# Substitutions in a minibinder against a cysteinyl-tRNA synthetase DALR domain protein

The target is a flowering-plant protein containing a cysteinyl-tRNA synthetase class Ia DALR domain: MKQQPITSLTNPIPDDTASCIDKFRNDFKNSMSDDLHTPVVLAALYDPLKYMNDLLHTRKFFKGKKRQKRIESLSALEKEIRSVLAVLGLMPASYSEVLQQLREKALKRAALTEDDVQQKINARNSARENKEYENSDAIRKELAALGIALMDSPDGTVWRPTVPLALQE

The starting binder has 68 residues: NEEEEEEEEEEEEVAEGLQPQVQVLIYMLNEVKKKGKKEMIKEFILHLIVYLEDTREFIKMLIENSQQ

Predicted complex (target, then binder):
Amino acid sequence: MKQQPITSLTNPIPDDTASCIDKFRNDFKNSMSDDLHTPVVLAALYDPLKYMNDLLHTRKFFKGKKRQKRIESLSALEKEIRSVLAVLGLMPASYSEVLQQLREKALKRAALTEDDVQQKINARNSARENKEYENSDAIRKELAALGIALMDSPDGTVWRPTVPLALQE
Amino acid sequence: NEEEEEEEEEEEEVAEGLQPQVQVLIYMLNEVKKKGKKEMIKEFILHLIVYLEDTREFIKMLIENSQQ
């Protein structure tokens, strides 16, 4: 028997999540009504993004129903932000083209090639396998300082552009 | 308890990987607020799109792990 559609998994969303979504929605609508100041409209994203980060970064993992509500909250927030971007005409046709564009820009800024980054990732993987966690963390921090954030997953390590330390000051 | 809560290890590592992306977004929002340049807004939107897609993939992984 096939899995239920996603819609059967999302009812109801937690009250805190619904409040965050309602506030974001209202802030966006009000900002558009007052003559568009694009930076002000985009500032409405602070709270939803911070809330998503809090849901993603908690060390207290939830079980069962609480875990499901966390999933539903993340999904609802992601969908609402995506919907607003679509209304603004800002959603791209291709995610992979956006990612490639940002990765190329980050590599140029760091004066690295994809091969250079992959070699660092391989060295970090070897360090982790040998339980050399200080060396492994040093590699991750070196890349992050250059604007390259590593993301670990069950399928391996990939990277995303981030802000180099030189720019954050 | 030295071990994390049930089903937390994979989720926690992915969450830590996503946190630097939110820091980028917050930094860029602050810069857009200060300067308001079109190029900065475009770059922020691109980073936001990547973050949303990475979050969507994370959510898919959470759902699949809870069903297996």

The binder's two helices lie against a largely helical site, which includes target Leu42, Leu56, Ile81 and Tyr95 and extends to strands carrying Met151 and Arg160. All structures and effects on binding are computed, and none has been tested experimentally.

Each variant is made from the template, the best design so far, and compared with it. Substitutions always refer to the binder.

## The start of the first helix

Q: Binder Glu5 has no lasting target contact, while Glu12 forms a salt bridge with target Arg59. What do Glu5Val and Glu12Tyr do together?

A: The pair is predicted to be harmless, and the template stays. Neither new side chain holds a contact, so the lost salt bridge seems to matter little.

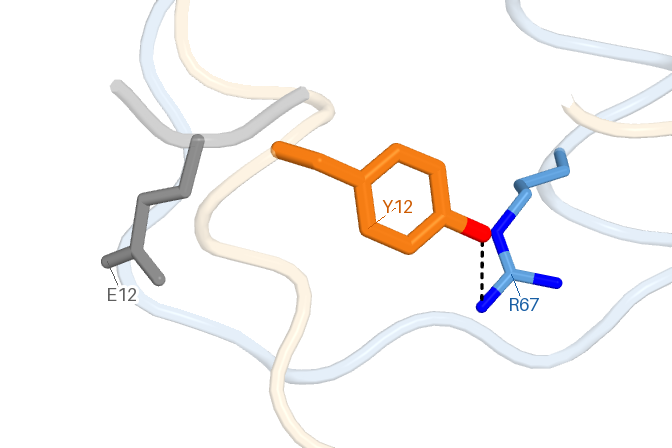
Glu12Tyr near target Arg67, with the old binder laid onto the new pose, the old side chain gray, the new one orange and target residues blue. These views use one predicted model apiece and draw its polar contacts as dashes; the text counts only contacts that most of the models share.

## The middle of the second helix

Q: Binder Leu48 rests against target Ile81 and Leu85, and Ile49 against Pro92. How does a variant with Leu48Ile and Ile49Thr fare?

A: It is predicted to be harmless, without displacing the template. Ile48 keeps Leu85 but loses Ile81, and Thr49 still meets Pro92. Both replacements probably retain enough nonpolar surface to serve.

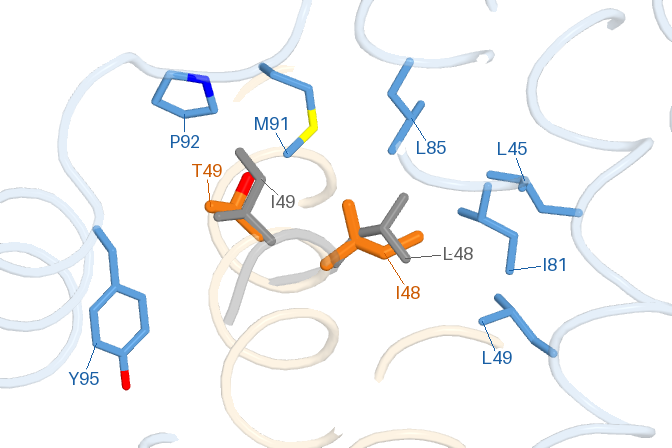
Leu48Ile and Ile49Thr with target Ile81, Leu85 and Pro92.

Q: Binder Phe44 touches target Leu42 and Leu45, and Val50 touches Tyr95, Leu99 and Leu102. What follows from Phe44Tyr with Val50Ile?

A: The combination is predicted to be harmful and is dropped. Tyr44 loses Leu45, while Ile50 exchanges Leu102 for Val98. A hydroxyl among leucines or extra bulk at position 50 could be responsible, but this variant cannot separate the two.

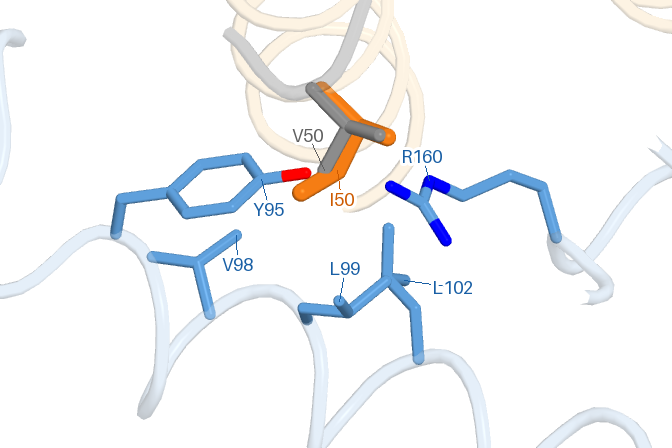
Val50Ile with target Tyr95, Val98, Leu99 and Leu102.

## Around the target's strands and helical face

Q: Binder Gln21, in the first helix, lies against target Arg160. What is the effect of Gln21Arg?

A: This substitution is predicted to be very helpful, and the variant becomes the template. Arg21 stays against Arg160 and also reaches target Ala149 and Met151. Its long side chain probably covers enough of these strands to outweigh repulsion between the arginines.

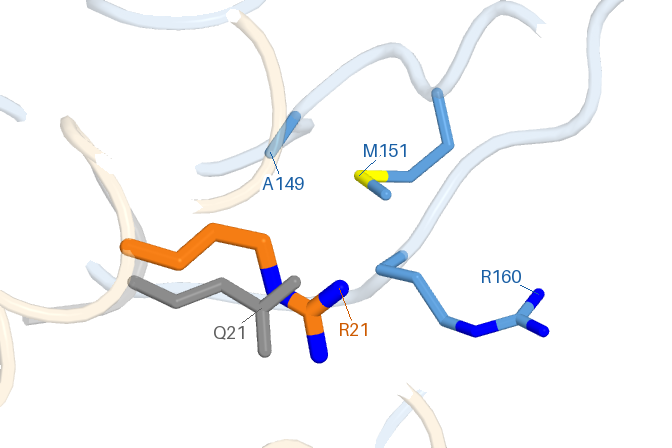
Gln21Arg with target Ala149, Met151 and Arg160.

Q: Binder Glu8 forms a salt bridge with target Lys63, and Leu46, in the second helix, contacts Val98 and Leu102. What happens with Glu8Asp and Leu46Tyr?

A: Together they are predicted to be harmless, so the template stands. Asp8 preserves the salt bridge, and binder Tyr46 meets the same nonpolar partners, suggesting that there is room for a ring.

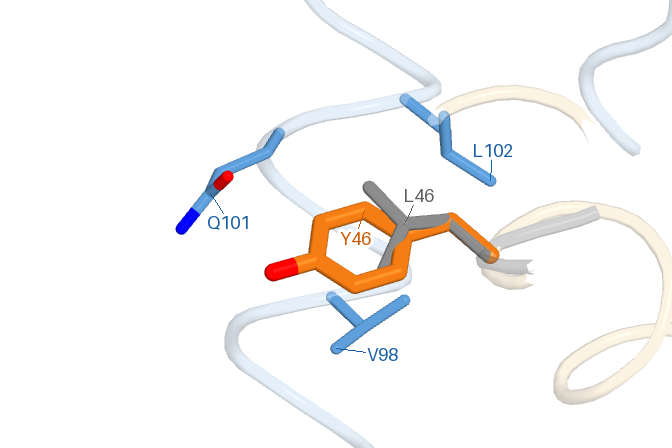
Leu46Tyr with target Val98, Gln101 and Leu102.

Q: Binder Val22 sits against target Leu49 and Asn53. How does Val22Ala compare?

A: It is predicted to be harmful, and valine stays. Ala22 touches Asn53 but no longer reaches Leu49. Removing valine's methyl groups likely leaves a hydrophobic patch poorly covered.

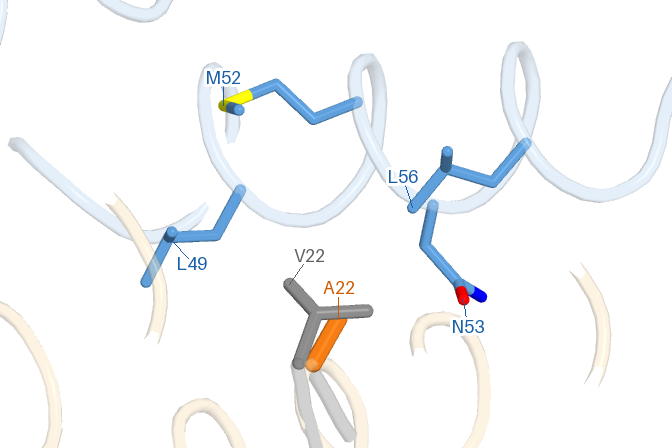
Val22Ala with target Leu49, Met52, Asn53 and Leu56.

Q: Near the end of the second helix, binder Leu62 touches target Ile71 and hydrogen-bonds through its backbone to Arg67. What does Leu62Met do?

A: The prediction is a harmless change, which is not adopted. Met62 keeps both interactions, as one might expect when the side chain stays hydrophobic and the hydrogen bond comes from the backbone.

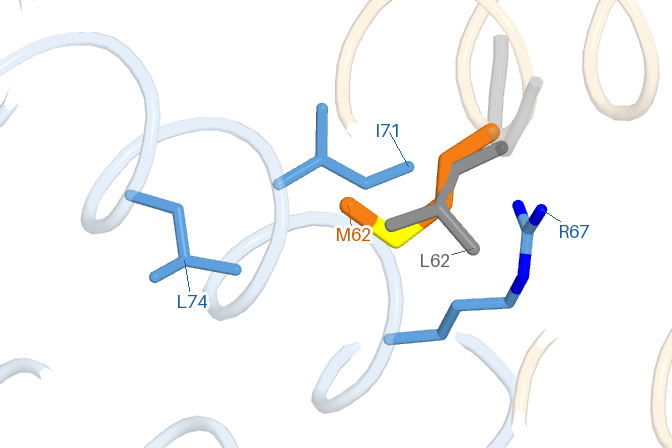
Leu62Met with target Arg67, Ile71 and Leu74.

Q: Binder Arg21 lies across target Ala149, Met151 and the similarly charged Arg160. What comes of reversing its charge with Arg21Glu?

A: The reversal is predicted to be harmful, so arginine remains. Glu21 makes no lasting target contact, even with Arg160, and binder Glu11 and Glu13 lose their salt bridges to target Arg67 and Arg128. Considering glutamine, arginine and glutamate together, reach across the strands seems more important here than complementary charge.

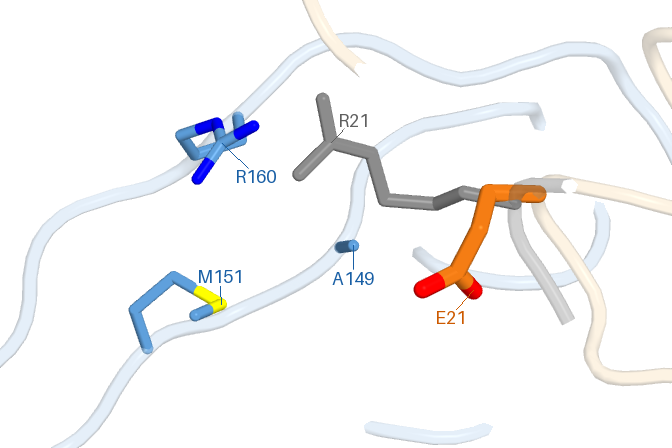
Arg21Glu with target Ala149, Met151 and Arg160.

Q: Binder Gly17 grazes target Leu150 and Met151, while Glu53 forms a salt bridge with Arg82 and touches Tyr95. What do Gly17Ser and Glu53Asp yield?

A: This variant is predicted to be harmless, leaving the template in place. Ser17 contacts Met151 and hydrogen-bonds to the backbone of target Asp152, whereas the shorter Asp53 only brushes Arg82. A gain may offset a loss, or both may be minor.

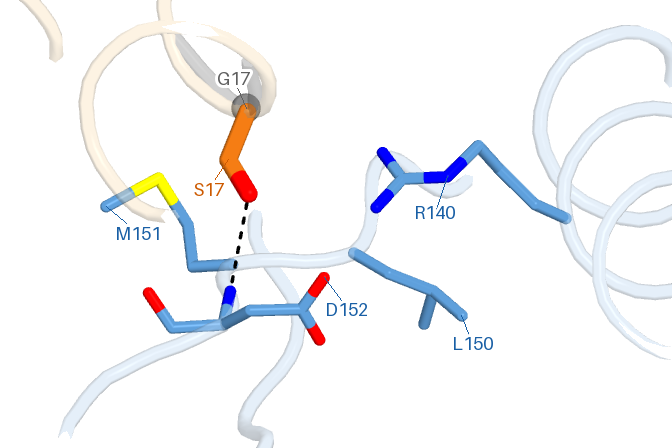
Gly17Ser with target Leu150, Met151 and Asp152.

Q: Starting again from binder Gly17, loosely beside target Leu150 and Met151, what about Gly17Val alone?

A: Valine is predicted to be harmless and is not kept. It only skims the same residues, so the added bulk apparently finds little to grip.

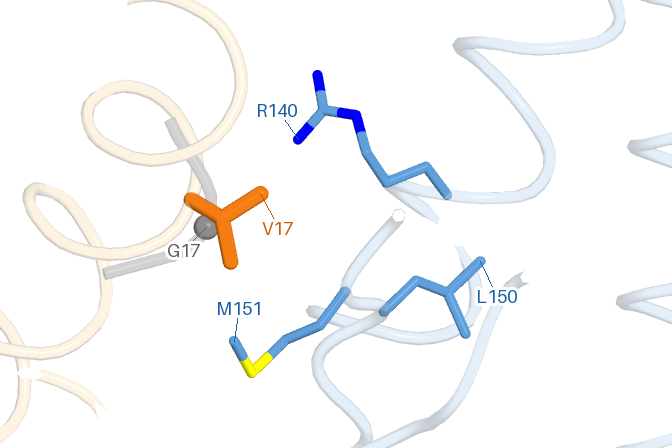
Gly17Val with target Arg140, Leu150 and Met151.

Q: Binder Asp54, in the second helix, forms a salt bridge with target Arg160. How does Asp54Tyr fare?

A: A harmful effect is predicted, and aspartate stays. Tyr54 touches Arg160 and hydrogen-bonds to it, but a neutral ring cannot form a salt bridge. The negative charge may be especially useful with binder Arg21 also close to Arg160.

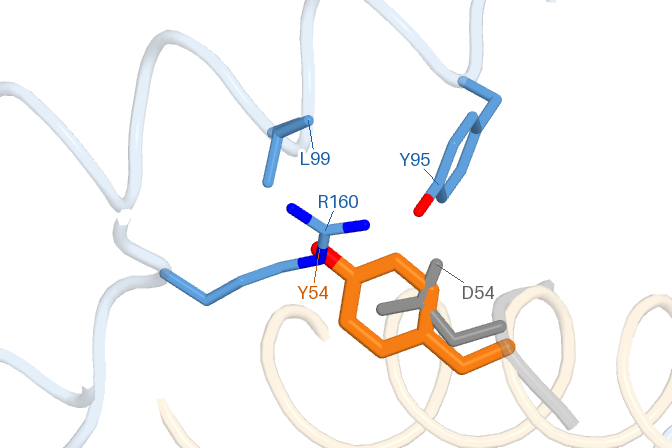
Asp54Tyr with target Tyr95, Leu99 and Arg160.

## Along the second helix

Q: Binder Tyr51 contacts target Met52, and Leu62 meets Ile71 and, through its backbone, Arg67. What results from Tyr51Phe with Leu62Met?

A: The pair is predicted to be helpful, and both substitutions enter the template. Phe51 touches target Leu56 as well as Met52, while Met62 keeps leucine's contacts. Since Leu62Met alone makes little difference, Tyr51Phe is the likelier cause, though it is not tried separately. A ring without a hydroxyl may suit these nonpolar neighbors better.

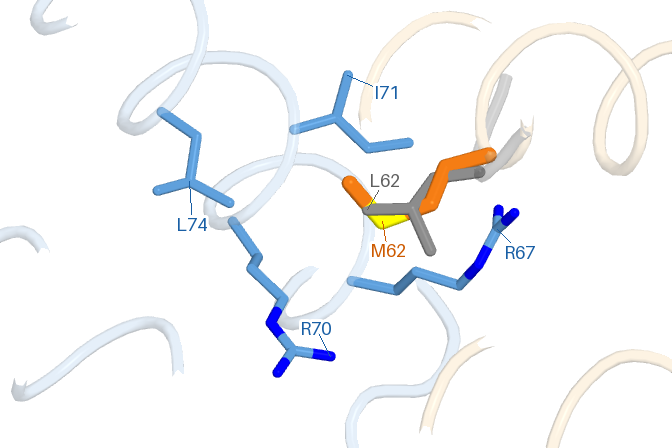
Leu62Met with target Arg67, Arg70, Ile71 and Leu74.

Q: Binder Ile59 leans on target Leu74 and Ser75. What does shortening it with Ile59Val do?

A: The shorter side chain is predicted to be harmless, and the template is unchanged. Val59 reaches both partners, so isoleucine's extra carbon seems dispensable.

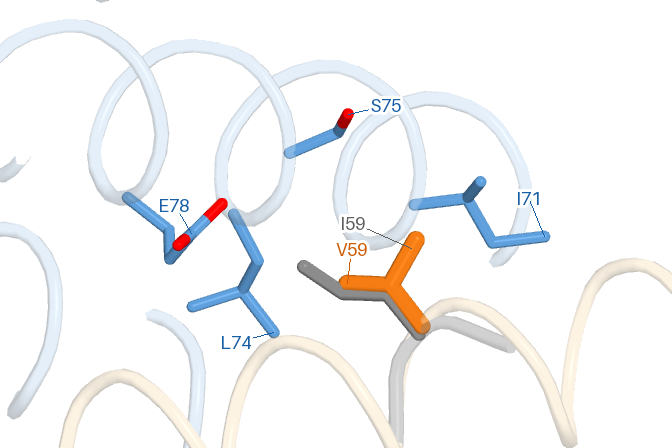
Ile59Val with target Ile71, Leu74, Ser75 and Glu78.

Q: Binder Phe44 covers target Leu42 and Leu45, and Leu48 covers Ile81 and Leu85. What is the result of Phe44Val with Leu48His?

A: This variant is predicted to be very harmful and is discarded. Val44 has no lasting target contact, and His48 leaves its old partners for target Leu45 and Leu49. Shrinking one hydrophobic side chain and making its neighbor polar probably disrupts the interface core, although each substitution's share is unknown.

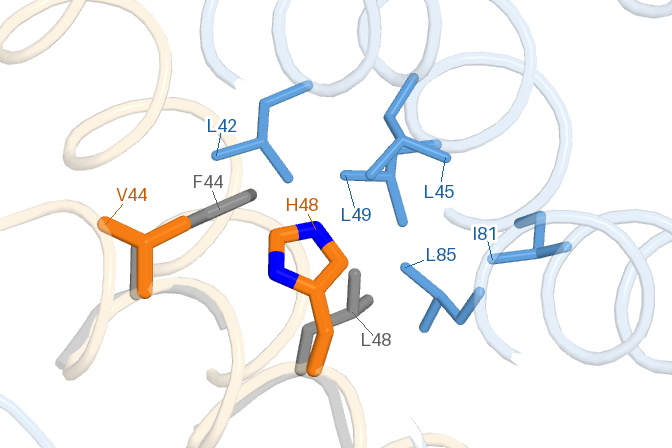
Phe44Val and Leu48His with target Leu42, Leu45, Leu49, Ile81 and Leu85.

## The acidic stretch of the first helix

Q: In this template, binder Glu8 just brushes target Lys63, and Glu12 has no stable partner. What do Glu8Ile and Glu12Val change?

A: They are predicted to be harmless and are not carried forward. Ile8 holds no contact, and Val12 only grazes target Arg59. These positions seem too peripheral for hydrophobic side chains to add much.

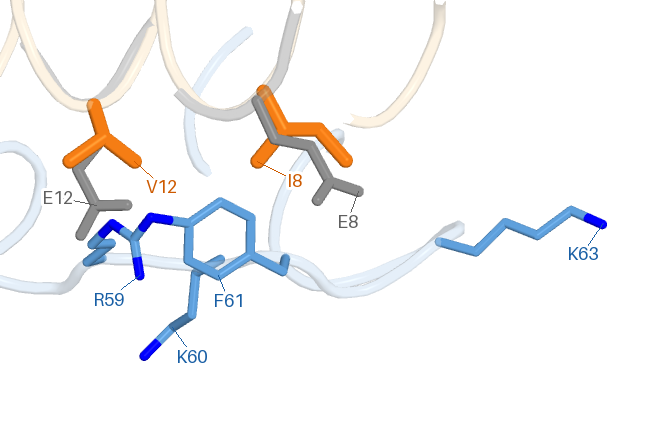
Glu8Ile and Glu12Val with target Arg59, Phe61 and Lys63.

Q: Binder Glu13 forms a salt bridge with target Arg128 and lies against Asp152. How does Glu13Ser compare?

A: Serine is predicted to be harmless, and the template is retained. The salt bridge disappears and Ser13 makes only faint contact with Asp152. Removing a negative charge beside that aspartate may compensate.

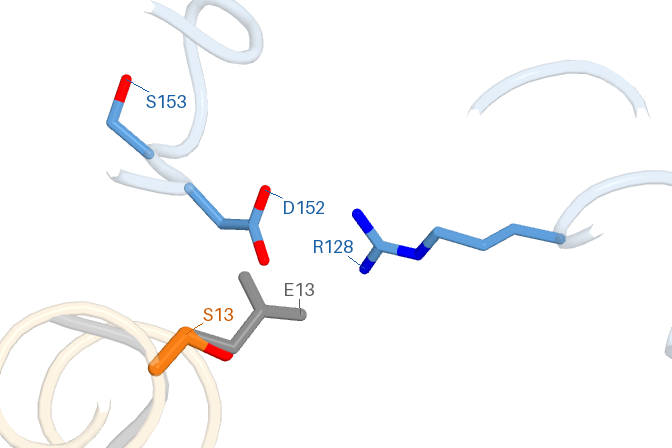
Glu13Ser with target Arg128, Asp152 and Ser153.

## What this target wants from a binder

The best design carries Gln21Arg, Tyr51Phe and Leu62Met and is predicted to bind far better than the starting one: NEEEEEEEEEEEEVAEGLQPRVQVLIYMLNEVKKKGKKEMIKEFILHLIVFLEDTREFIKMMIENSQQ

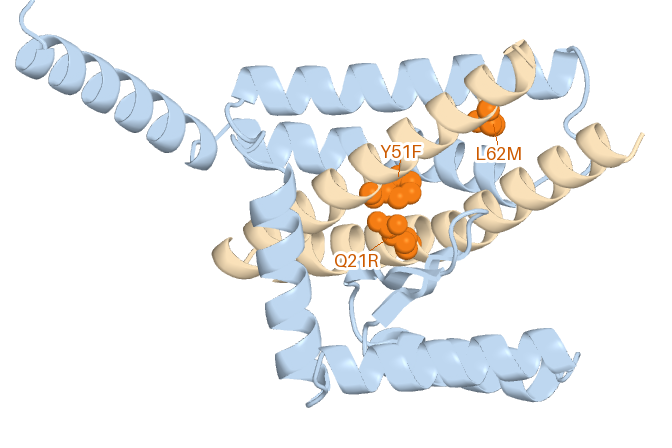
The whole final complex, with the target pale blue, the binder pale orange and the side chains that differ from the start as orange spheres.

At the target's strands, the predictions favor a long arginine at binder position 21, reaching Ala149 and Arg160, together with an aspartate at 54 that pairs with Arg160.

On the helical face, they favor hydrophobic coverage: binder Val22 against target Leu49, Phe44 against Leu42 and Leu45, Leu48 against Ile81 and Leu85, and Phe51 against Met52 and Leu56. The evidence for positions 44, 48 and 51 comes from paired substitutions and is less direct. There appears to be latitude at binder positions 17, 46, 49, 59 and 62, and the salt bridges tested in the first helix's acidic stretch seem to add little.

The predictions argue against glutamate at 21, alanine at 22 and tyrosine at 54, and against combining Phe44Tyr with Val50Ile or, above all, Phe44Val with Leu48His.